# Designing a minibinder for a bacterial TNase-like domain

This site on a bacterial TNase-like domain-containing protein asks a binder to do two kinds of chemistry at once. Aromatic and aliphatic side chains offer surface to bury, but they lie among lysines and arginines that need water or a polar partner. The starting design is an 87-residue helical minibinder. All structures and binding effects described here are predicted by computer, and none was measured in a laboratory.

Target sequence: MKLTIFTLIFLFSPILSAKTYGELIVSEIVSIYDGDTFRVNLDGDMPRIFGENISIRVANVDTPEIRTKCVKEKILARKAKQFSVQKLREAKVIVLKNVQRGKYFRIVADVYVDGVLLSKQLLDNNLAVQYAGKKKKHNWCINNAPN

Starting binder: DDDSGLTKEEYELEVIKTFLAQLKEFLELLKAKGVDPKKLERLEELIEAYAEIVKFPNEKNPEAEKVIDNFTADDLFELMEAYYQAQ

The predicted pose of the binder on its target:
Amino acid sequence: MKLTIFTLIFLFSPILSAKTYGELIVSEIVSIYDGDTFRVNLDGDMPRIFGENISIRVANVDTPEIRTKCVKEKILARKAKQFSVQKLREAKVIVLKNVQRGKYFRIVADVYVDGVLLSKQLLDNNLAVQYAGKKKKHNWCINNAPN
Amino acid sequence: DDDSGLTKEEYELEVIKTFLAQLKEFLELLKAKGVDPKKLERLEELIEAYAEIVKFPNEKNPEAEKVIDNFTADDLFELMEAYYQAQ
């Protein structure tokens, strides 16, 4: 007597994902704009356009905006920036993973600071929200989480 | 390095200015390596488009935006390959 096997037919729809360009090592932090945006020099022997003063956007999160009229947002933005400044400038090793390249050859990537994902650290400290790059942005003045 | 005095729009313009300067430098490196001038035509058009954006940052420029949108990261990496393969 044979077991009846239900064959589950999975219809594969390939998920259209952004193209990625591997992993890059940061050689220097040039400047930090806010909690999710900064500029770096990259490790490598290459023309400056590929590795000098490159704008980095931390993937999948949105931090509050530094330049805002909203007092609640401005306070959180300063905290998020100070957090990212500390993590990035105190790091021994910074690695960019799942690197995406956009306009102006800027990078959107997973940022690993001494092996720890910066986006997760920002989220866990309530300094960022999950964000997939859609037009809808979090309103920090209405949806600011209580501490 | 206090970029926090900039609005987001002002910060983006500084990123564009840096990229434009680097595009011009890369074009000269490609020429010095003897890369086929036909491969450089789209890069030259891109440089002109970004120069217009930088010159008139508060004006809409749909012709420049079209050139920019049609130039991908893969196009730039192809020029990088040409740079390393040239003698």

Each mutant is built on the reference, the best design so far, and compared with it. Substitution codes and bare position numbers refer to the binder. Residues with three-letter names belong to the target unless labelled as the binder's.

## 1. F19M and D74W

In the first helix, binder Phe19 lies against Ile49, Tyr104 and Phe105. In the fourth, binder Asp74 pairs with Lys19 and hydrogen-bonds to Tyr21. The mutant is predicted to bind more weakly. Methionine misses Tyr104 and tryptophan finds no lasting partner, so lost ring packing and lost polar bonds may both contribute.

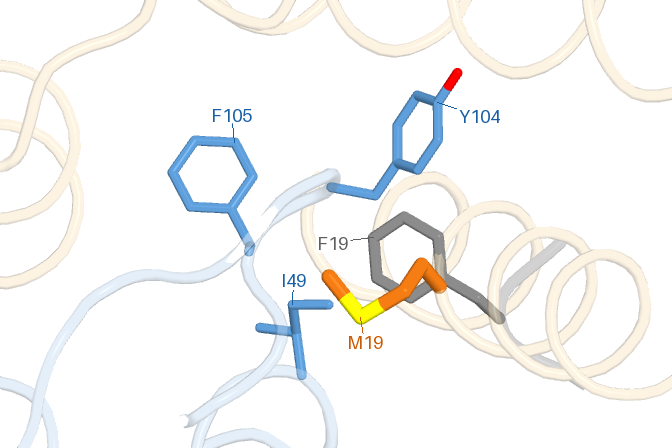
F19M beside Ile49, Tyr104 and Phe105, with the old side chain gray, the new one orange and target residues blue. In every panel, a dashed line is a polar contact in that particular model; the description keeps to bonds found in a majority of the models.

## 2. F19Y, F26M, F77N and Y84V

Binder Phe19, Phe26 and Phe77 together cover the hydrophobic patch around Ile49, Phe50 and Phe105, while binder Tyr84 bonds to the Asp45 backbone. The predicted effect is negative. The new tyrosine adds a hydrogen bond to the Ser55 backbone, but methionine retains only Pro47, and positions 77 and 84 disengage. Uncovering Phe50 probably outweighs the gain.

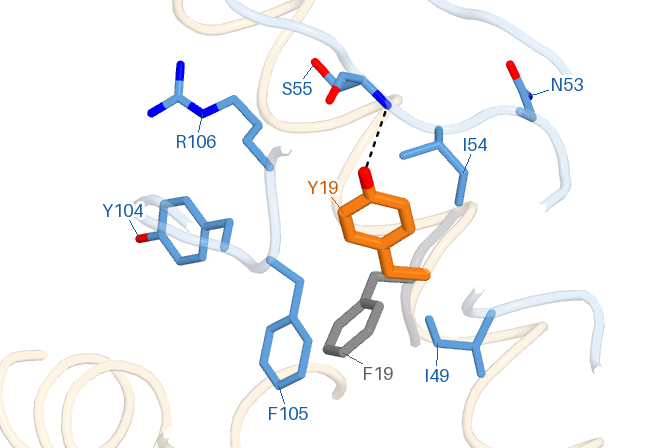
F19Y with Ile49, Ile54, Ser55, Tyr104 and Phe105.

## 3. D1N and L76V

Binder Asp1, at the N-terminus, forms a salt bridge with Arg89, and binder Leu76 in the fourth helix touches Ile49, Phe50 and Phe105. Predicted binding is much weaker. Neutral asparagine loses the bridge, and the shorter valine no longer reaches Ile49. Either could account for the drop.

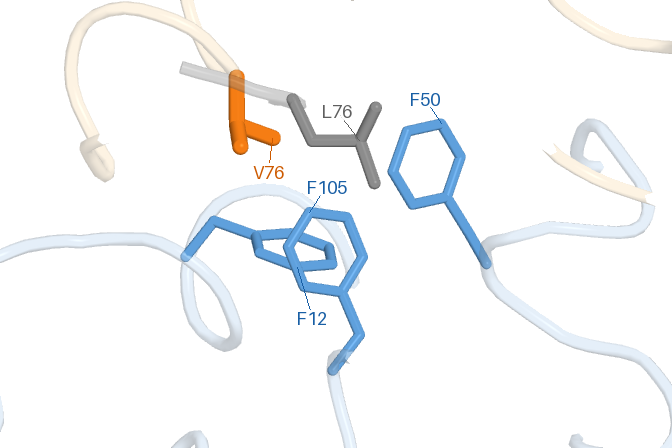
L76V near Phe50 and Phe105, with the old binder superimposed on the new pose.

## 4. D1V, T7W, Y11D and A73S

Binder Asp1 pairs with Arg89, and binder Thr7 grazes Tyr33 and Arg67. Binder Tyr11, in the first helix, spans Tyr33, Thr37 and Arg39 and bonds to Ser55, while binder Ala73 nestles among Tyr21, Arg101 and Phe105. This mutant is expected to bind more weakly. The binder settles differently, and of the new residues only serine even brushes the target. Losing the broad tyrosine contact is one plausible cause.

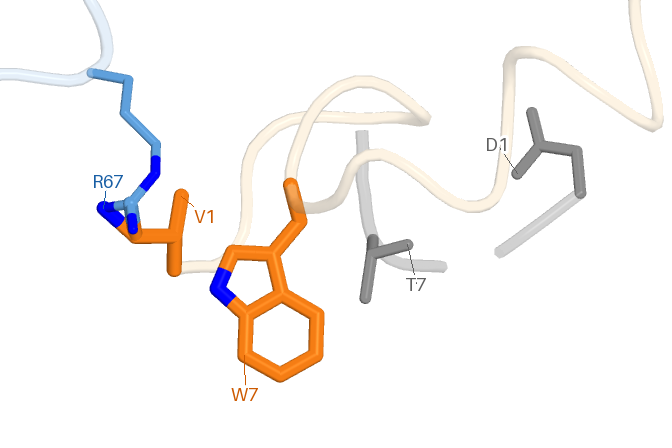
D1V and T7W with Arg67, the old binder overlaid on the new pose.

## 5. E12L and Y83V

Binder Glu12 in the first helix pairs with Arg106, and binder Tyr83 near the C-terminus rests on Pro47. Predicted binding is essentially unchanged. Leucine only skims Arg106 and valine leaves the interface, while binder Met80 takes up contact with Pro47. Both original contacts appear dispensable here.

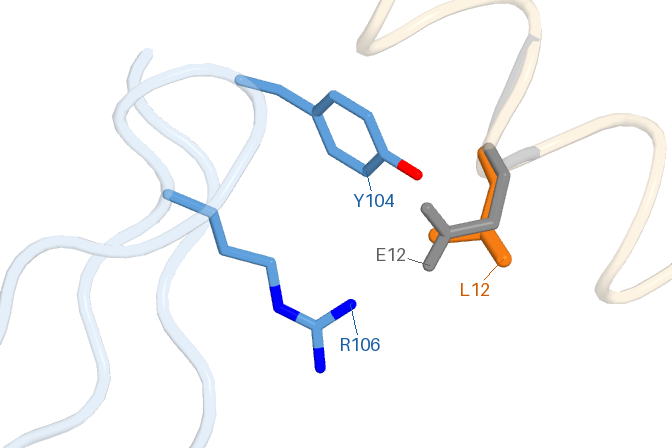
E12L beside Tyr104 and Arg106.

## 6. D1E and Y11D

These substitutions replace the partner of Arg89 and the ring lying across Tyr33, Thr37 and Arg39. The predicted effect is strongly negative. Glutamate keeps the charge but not the salt bridge, aspartate makes no stable contact, and the N-terminal loop loses its bonds to Ser31 and Tyr33. A short acid seems unable to stand in for the ring, even near an arginine.

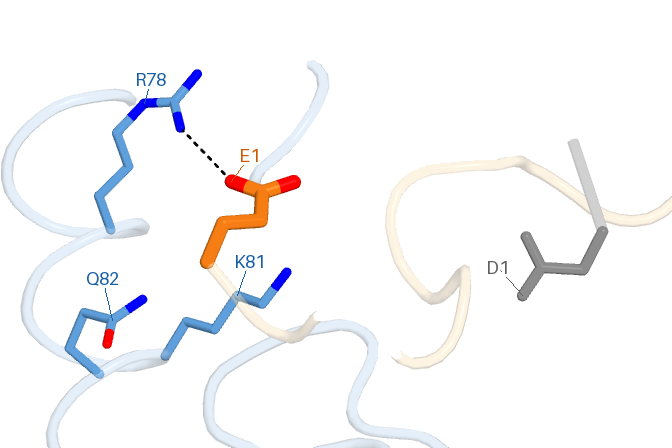
D1E near Arg78, Lys81 and Gln82, with the old binder superimposed on the new pose.

## 7. L29F and F77T

Binder Leu29 in the first helix touches Pro47, and binder Phe77 in the fourth meets Tyr21, Phe50 and Phe105. The mutant is predicted to bind far more weakly. Neither replacement holds a contact, and the binder moves on the target. Threonine, like asparagine earlier, is probably too small to bridge these target rings.

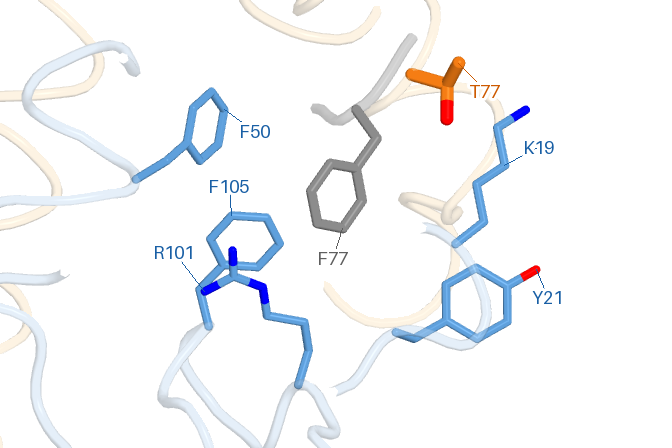
F77T with Tyr21, Phe50, Arg101 and Phe105.

## 8. D3Y, F19Y, F77Y and Y84R

Binder Asp3 contacts Ser31 and Tyr33, both phenylalanines sit on the hydrophobic patch, and binder Tyr84 bonds to the Asp45 backbone. Overall, the predicted effect is neutral. Tyrosine at 19 adds bonds to the Ser55 and Phe105 backbones, tyrosine at 3 turns to Arg39, tyrosine at 77 misses Phe105, and arginine has no steady partner. Gains and losses may cancel.

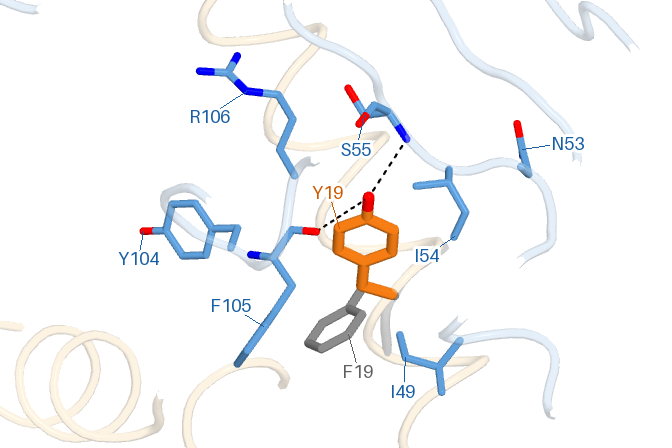
F19Y with Ile49, Ser55, Tyr104, Phe105 and Arg106.

## 9. V15L, F26S, A73L and L76G

In the first helix, binder Val15 fits against Ser55 and Tyr104, and binder Phe26 covers Pro47, Ile49 and Phe50. Binder Ala73 and Leu76 flank Phe105. Binding is predicted to weaken sharply. Both new leucines end up with largely different neighbours, serine keeps only Ile49, and glycine hardly reaches Phe50. Enlarging small residues while shrinking large ones likely spoils the fit.

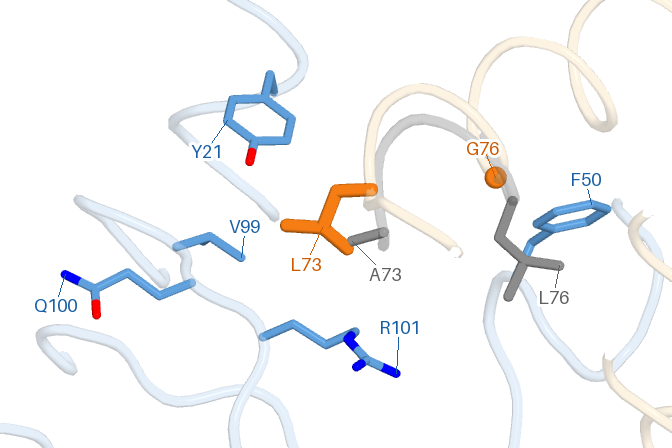
A73L and L76G near Tyr21, Phe50, Val99, Gln100 and Arg101, with the old binder overlaid on the new pose.

## 10. S4G, G5D, Q22H and F77Y

Binder Ser4 and Gly5, in the N-terminal loop, make glancing contact near Arg67. Binder Gln22 touches Ile49 and bonds to the Glu52 backbone, and binder Phe77 meets Tyr21, Phe50 and Phe105. The mutant is predicted to bind more tightly and becomes the reference, carrying all four substitutions forward.

Glycine remains peripheral, while aspartate gains a backbone hydrogen bond with Arg67. Histidine keeps the Glu52 bond and extends its packing to Arg48. Tyrosine preserves the aromatic contacts and adds a hydrogen bond to Arg101. Adding contacts while keeping existing ones may explain the gain, though F77Y also appeared in neutral mutant 8 and cannot take sole credit.

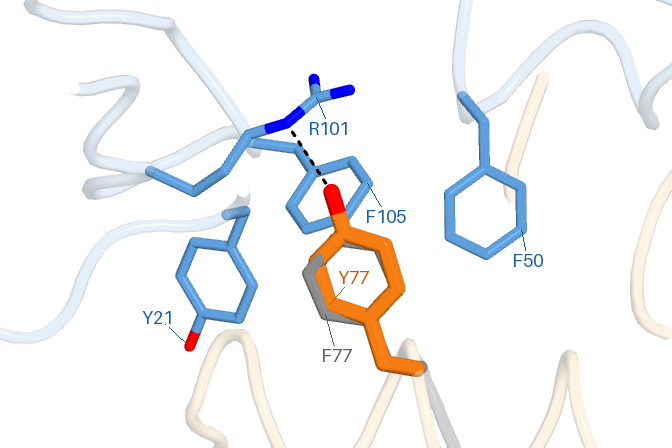
F77Y among Tyr21, Phe50, Arg101 and Phe105.

## 11. E12F, E25M, A73V and L76M

Binder Glu12 and Glu25 pair with Arg106 and Arg48, and binder Ala73 and Leu76 border Phe105. The predicted effect is large and negative. Nonpolar contacts replace both salt bridges, valine loses Phe105, and positions 15 and 19 leave Tyr104, although methionine at 76 stays on the patch. Since E12L was tolerated, losing the Arg106 bridge is unlikely to be the whole cause.

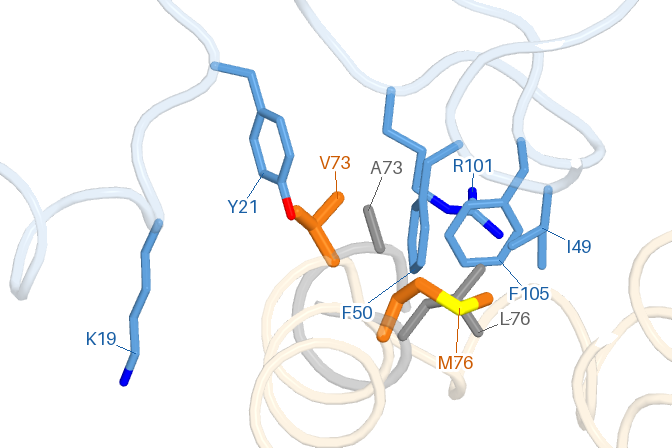
L76M and A73V with Tyr21, Ile49, Phe50, Arg101 and Phe105.

## 12. K8I and Y77H

Binder Lys8, early in the first helix, makes a backbone hydrogen bond with Tyr33, while binder Tyr77 joins the target's aromatic cluster and bonds to Arg101. Much weaker binding is predicted. The binder shifts, isoleucine is out of contact, and histidine only grazes Tyr21. Its smaller, more polar ring probably suits the cluster poorly.

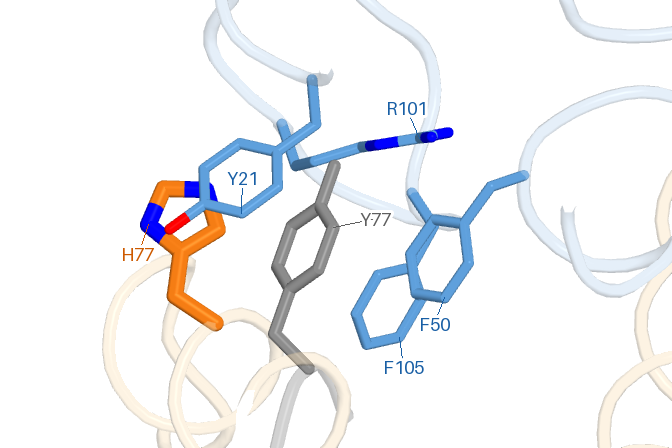
Y77H beside Tyr21, Phe50, Arg101 and Phe105.

## 13. D3G, E45Q, Y50Q and E65D

Binder Asp3 engages Ser31, Tyr33 and Arg39. In the second helix, binder Glu45 has no steady partner and binder Tyr50 touches Tyr104; in the third, binder Glu65 pairs with Lys103. Predicted binding stays about level. Glutamine at 50 still meets Tyr104 and position 45 stays free, while glycine and the shorter aspartate give up their salt bridges. Those bridges apparently contribute little.

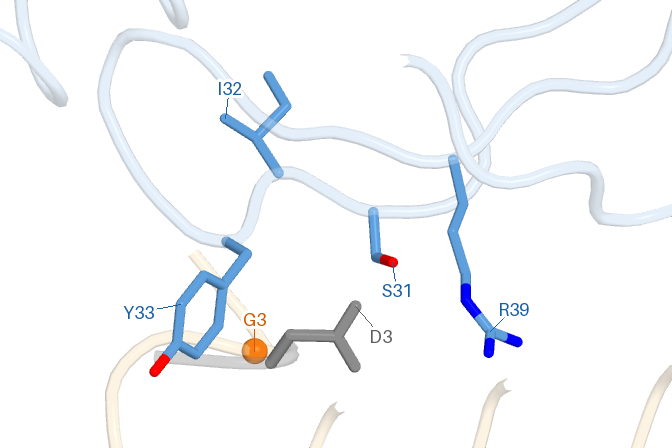
D3G near Ser31, Ile32, Tyr33 and Arg39.

## 14. L23Q and Y84R

Binder Leu23 in the first helix touches Ile49, and binder Tyr84 rests on Pro47 and bonds to the Asp45 backbone. The predicted effect is positive, so both substitutions enter the reference. Yet glutamine only brushes Ile49 and arginine holds no contact, so their own contacts do not explain the gain. Indirect changes may help: binder Lys8 now pairs with the target's Glu65, and binder Met80 reaches Pro47.

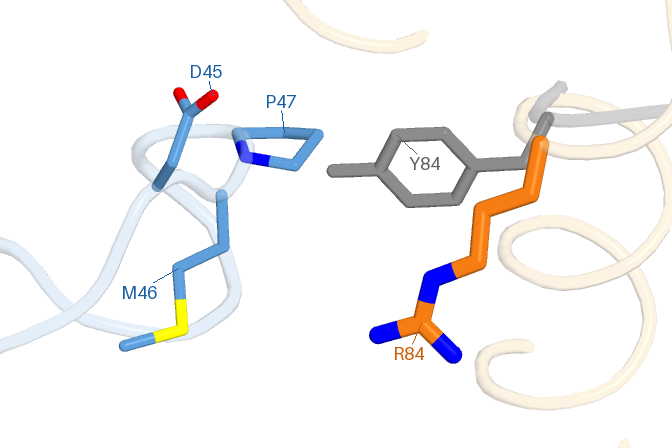
Y84R near Asp45, Met46 and Pro47.

## 15. E12D and E14I

In this reference, binder Glu12 lies loosely by Tyr104 and Arg106, and binder Glu14 by Arg39. The mutant is predicted to bind more weakly. Aspartate does pair with Arg106, and isoleucine leans on Arg39. However, binder Lys8 trades the target's Glu65 for a position near the like-charged Arg106, and binder Phe19 loses Tyr104, which may outweigh those gains.

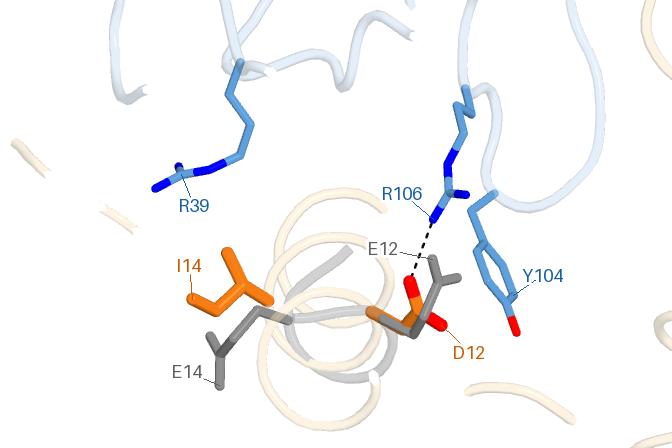
E12D and E14I with Arg39, Tyr104 and Arg106.

## 16. V15W and Q23V

Binder Val15 sits among Ser55, Tyr104 and Arg106, and binder Gln23 skims Ile49. Predicted binding falls steeply. Tryptophan touches more of the target and bonds to the Tyr104 backbone, and valine restores packing with Ile49, but binder Tyr11 loses its Ser55 bond. That also happened in the V15L mutant, suggesting that bulk at 15 displaces its neighbour.

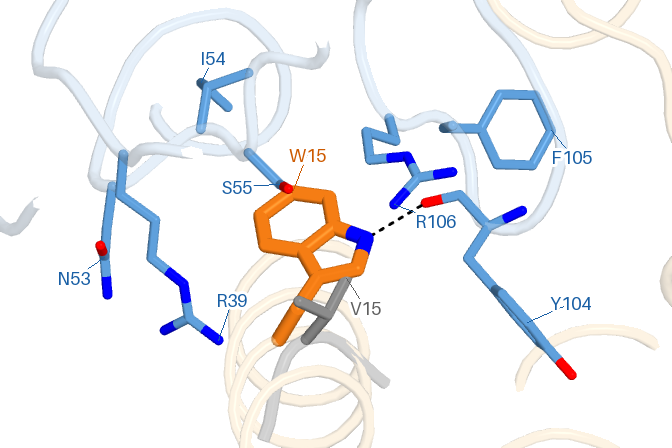
V15W with Arg39, Ile54, Ser55, Tyr104 and Arg106.

## 17. D1N, D3Y, F19W and Y77A

Binder Asp1 now only grazes the Arg89 region, binder Asp3 contacts Ser31 and Tyr33, and binder Phe19 and Tyr77 both meet Phe105. The predicted effect is strongly negative. Asparagine stays peripheral, the new tyrosine retains only Ser31, tryptophan misses Tyr104, and alanine touches nothing steadily. Removing the ring at 77 is a likely contributor.

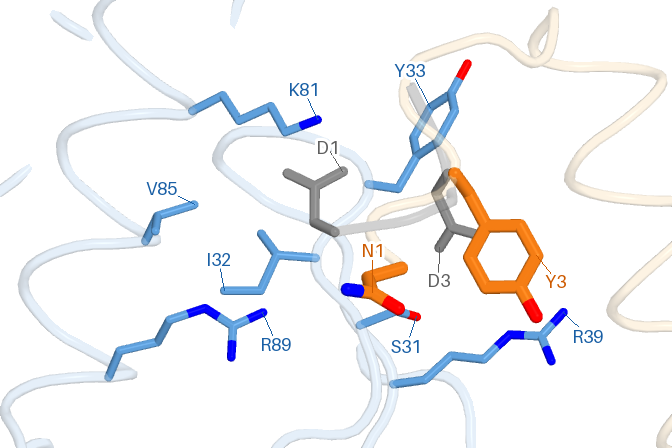
D3Y and D1N near Ser31, Ile32, Tyr33, Arg39 and Arg89.

## 18. Y11V and Y77F

Both binder tyrosines combine packing with a hydrogen bond, to Ser55 from position 11 and to Arg101 from 77. The mutant is expected to bind much more weakly. Valine retains only Tyr33, whereas phenylalanine keeps its aromatic neighbours and loses the Arg101 bond. The larger loss of contact is at 11, though the two effects cannot be separated.

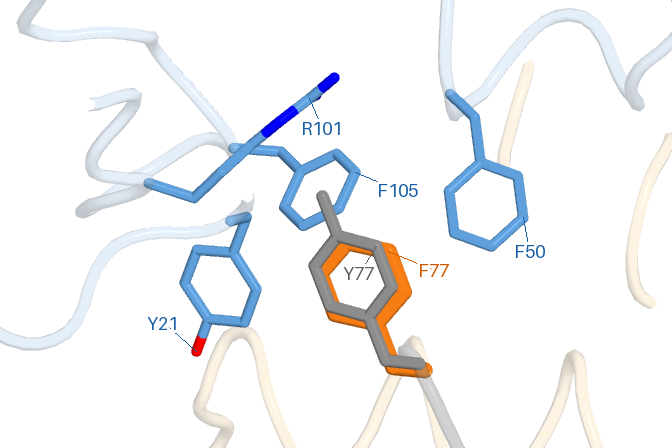
Y77F among Tyr21, Phe50, Arg101 and Phe105.

## 19. I16M, A73V, Y77F and Y83F

Binder Ile16 touches Tyr104, binder Ala73 and Tyr77 share Tyr21, Arg101 and Phe105, and binder Tyr83 rests on Pro47. Far weaker binding is predicted. Positions 16 and 83 keep their partners, but valine loses Phe105 and phenylalanine retains only Tyr21. The branched valine may prop the fourth helix away from the target.

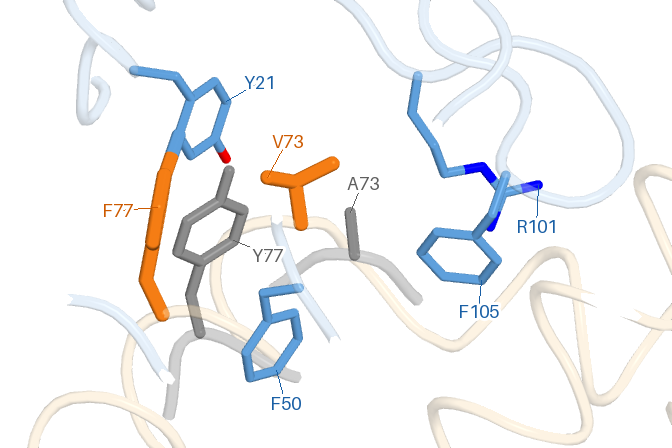
Y77F and A73V with Tyr21, Phe50, Arg101 and Phe105.

## The resulting design and what the target asks for

The best design is mutant 14, which carries S4G, G5D, Q22H, L23Q, F77Y and Y84R. It is predicted to bind more tightly than the starting binder, and its interface is modelled with confidence.

Final binder: DDDGDLTKEEYELEVIKTFLAHQKEFLELLKAKGVDPKKLERLEELIEAYAEIVKFPNEKNPEAEKVIDNFTADDLYELMEAYRQAQ

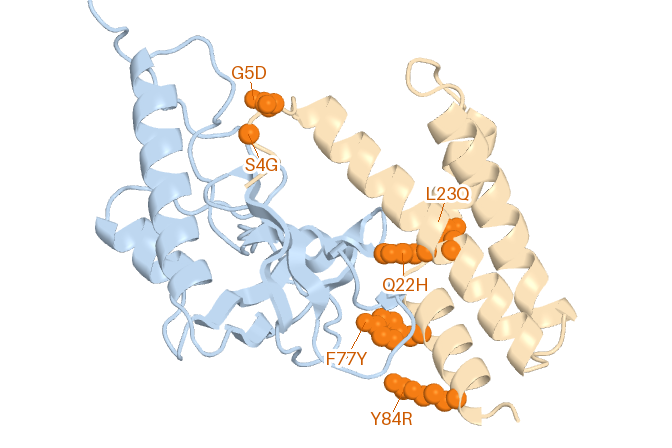
The final complex, with the target pale blue, the binder pale orange and side chains that differ from the start as orange spheres.

Every mutant combines substitutions, so the preferences at single positions are inferences. The predictions favor an interface carried by the first and fourth helices. Binder Phe19, Phe26 and Leu76 cover the hydrophobic surface formed by Pro47, Ile49, Phe50, Tyr104 and Phe105, and tyrosine can be tolerated at 19. Position 77 needs a six-membered aromatic ring, preferably a tyrosine that reaches Arg101. Position 11 favors tyrosine, lying across Tyr33, Thr37 and Arg39 and bonding to Ser55. Positions 15 and 73 favor small side chains, valine and alanine respectively.

Around this core, histidine suits position 22, and the acids at 25 and 74 are worth keeping opposite Arg48 and Lys19. Positions 3, 12, 50, 65, 83 and 84 accept some substitutions without a net predicted cost. The predictions argue against shrinking the rings at 11, 26 and 77, replacing the leucine at 76, adding bulk at 15 or 73, or pursuing an extra contact that displaces an established one.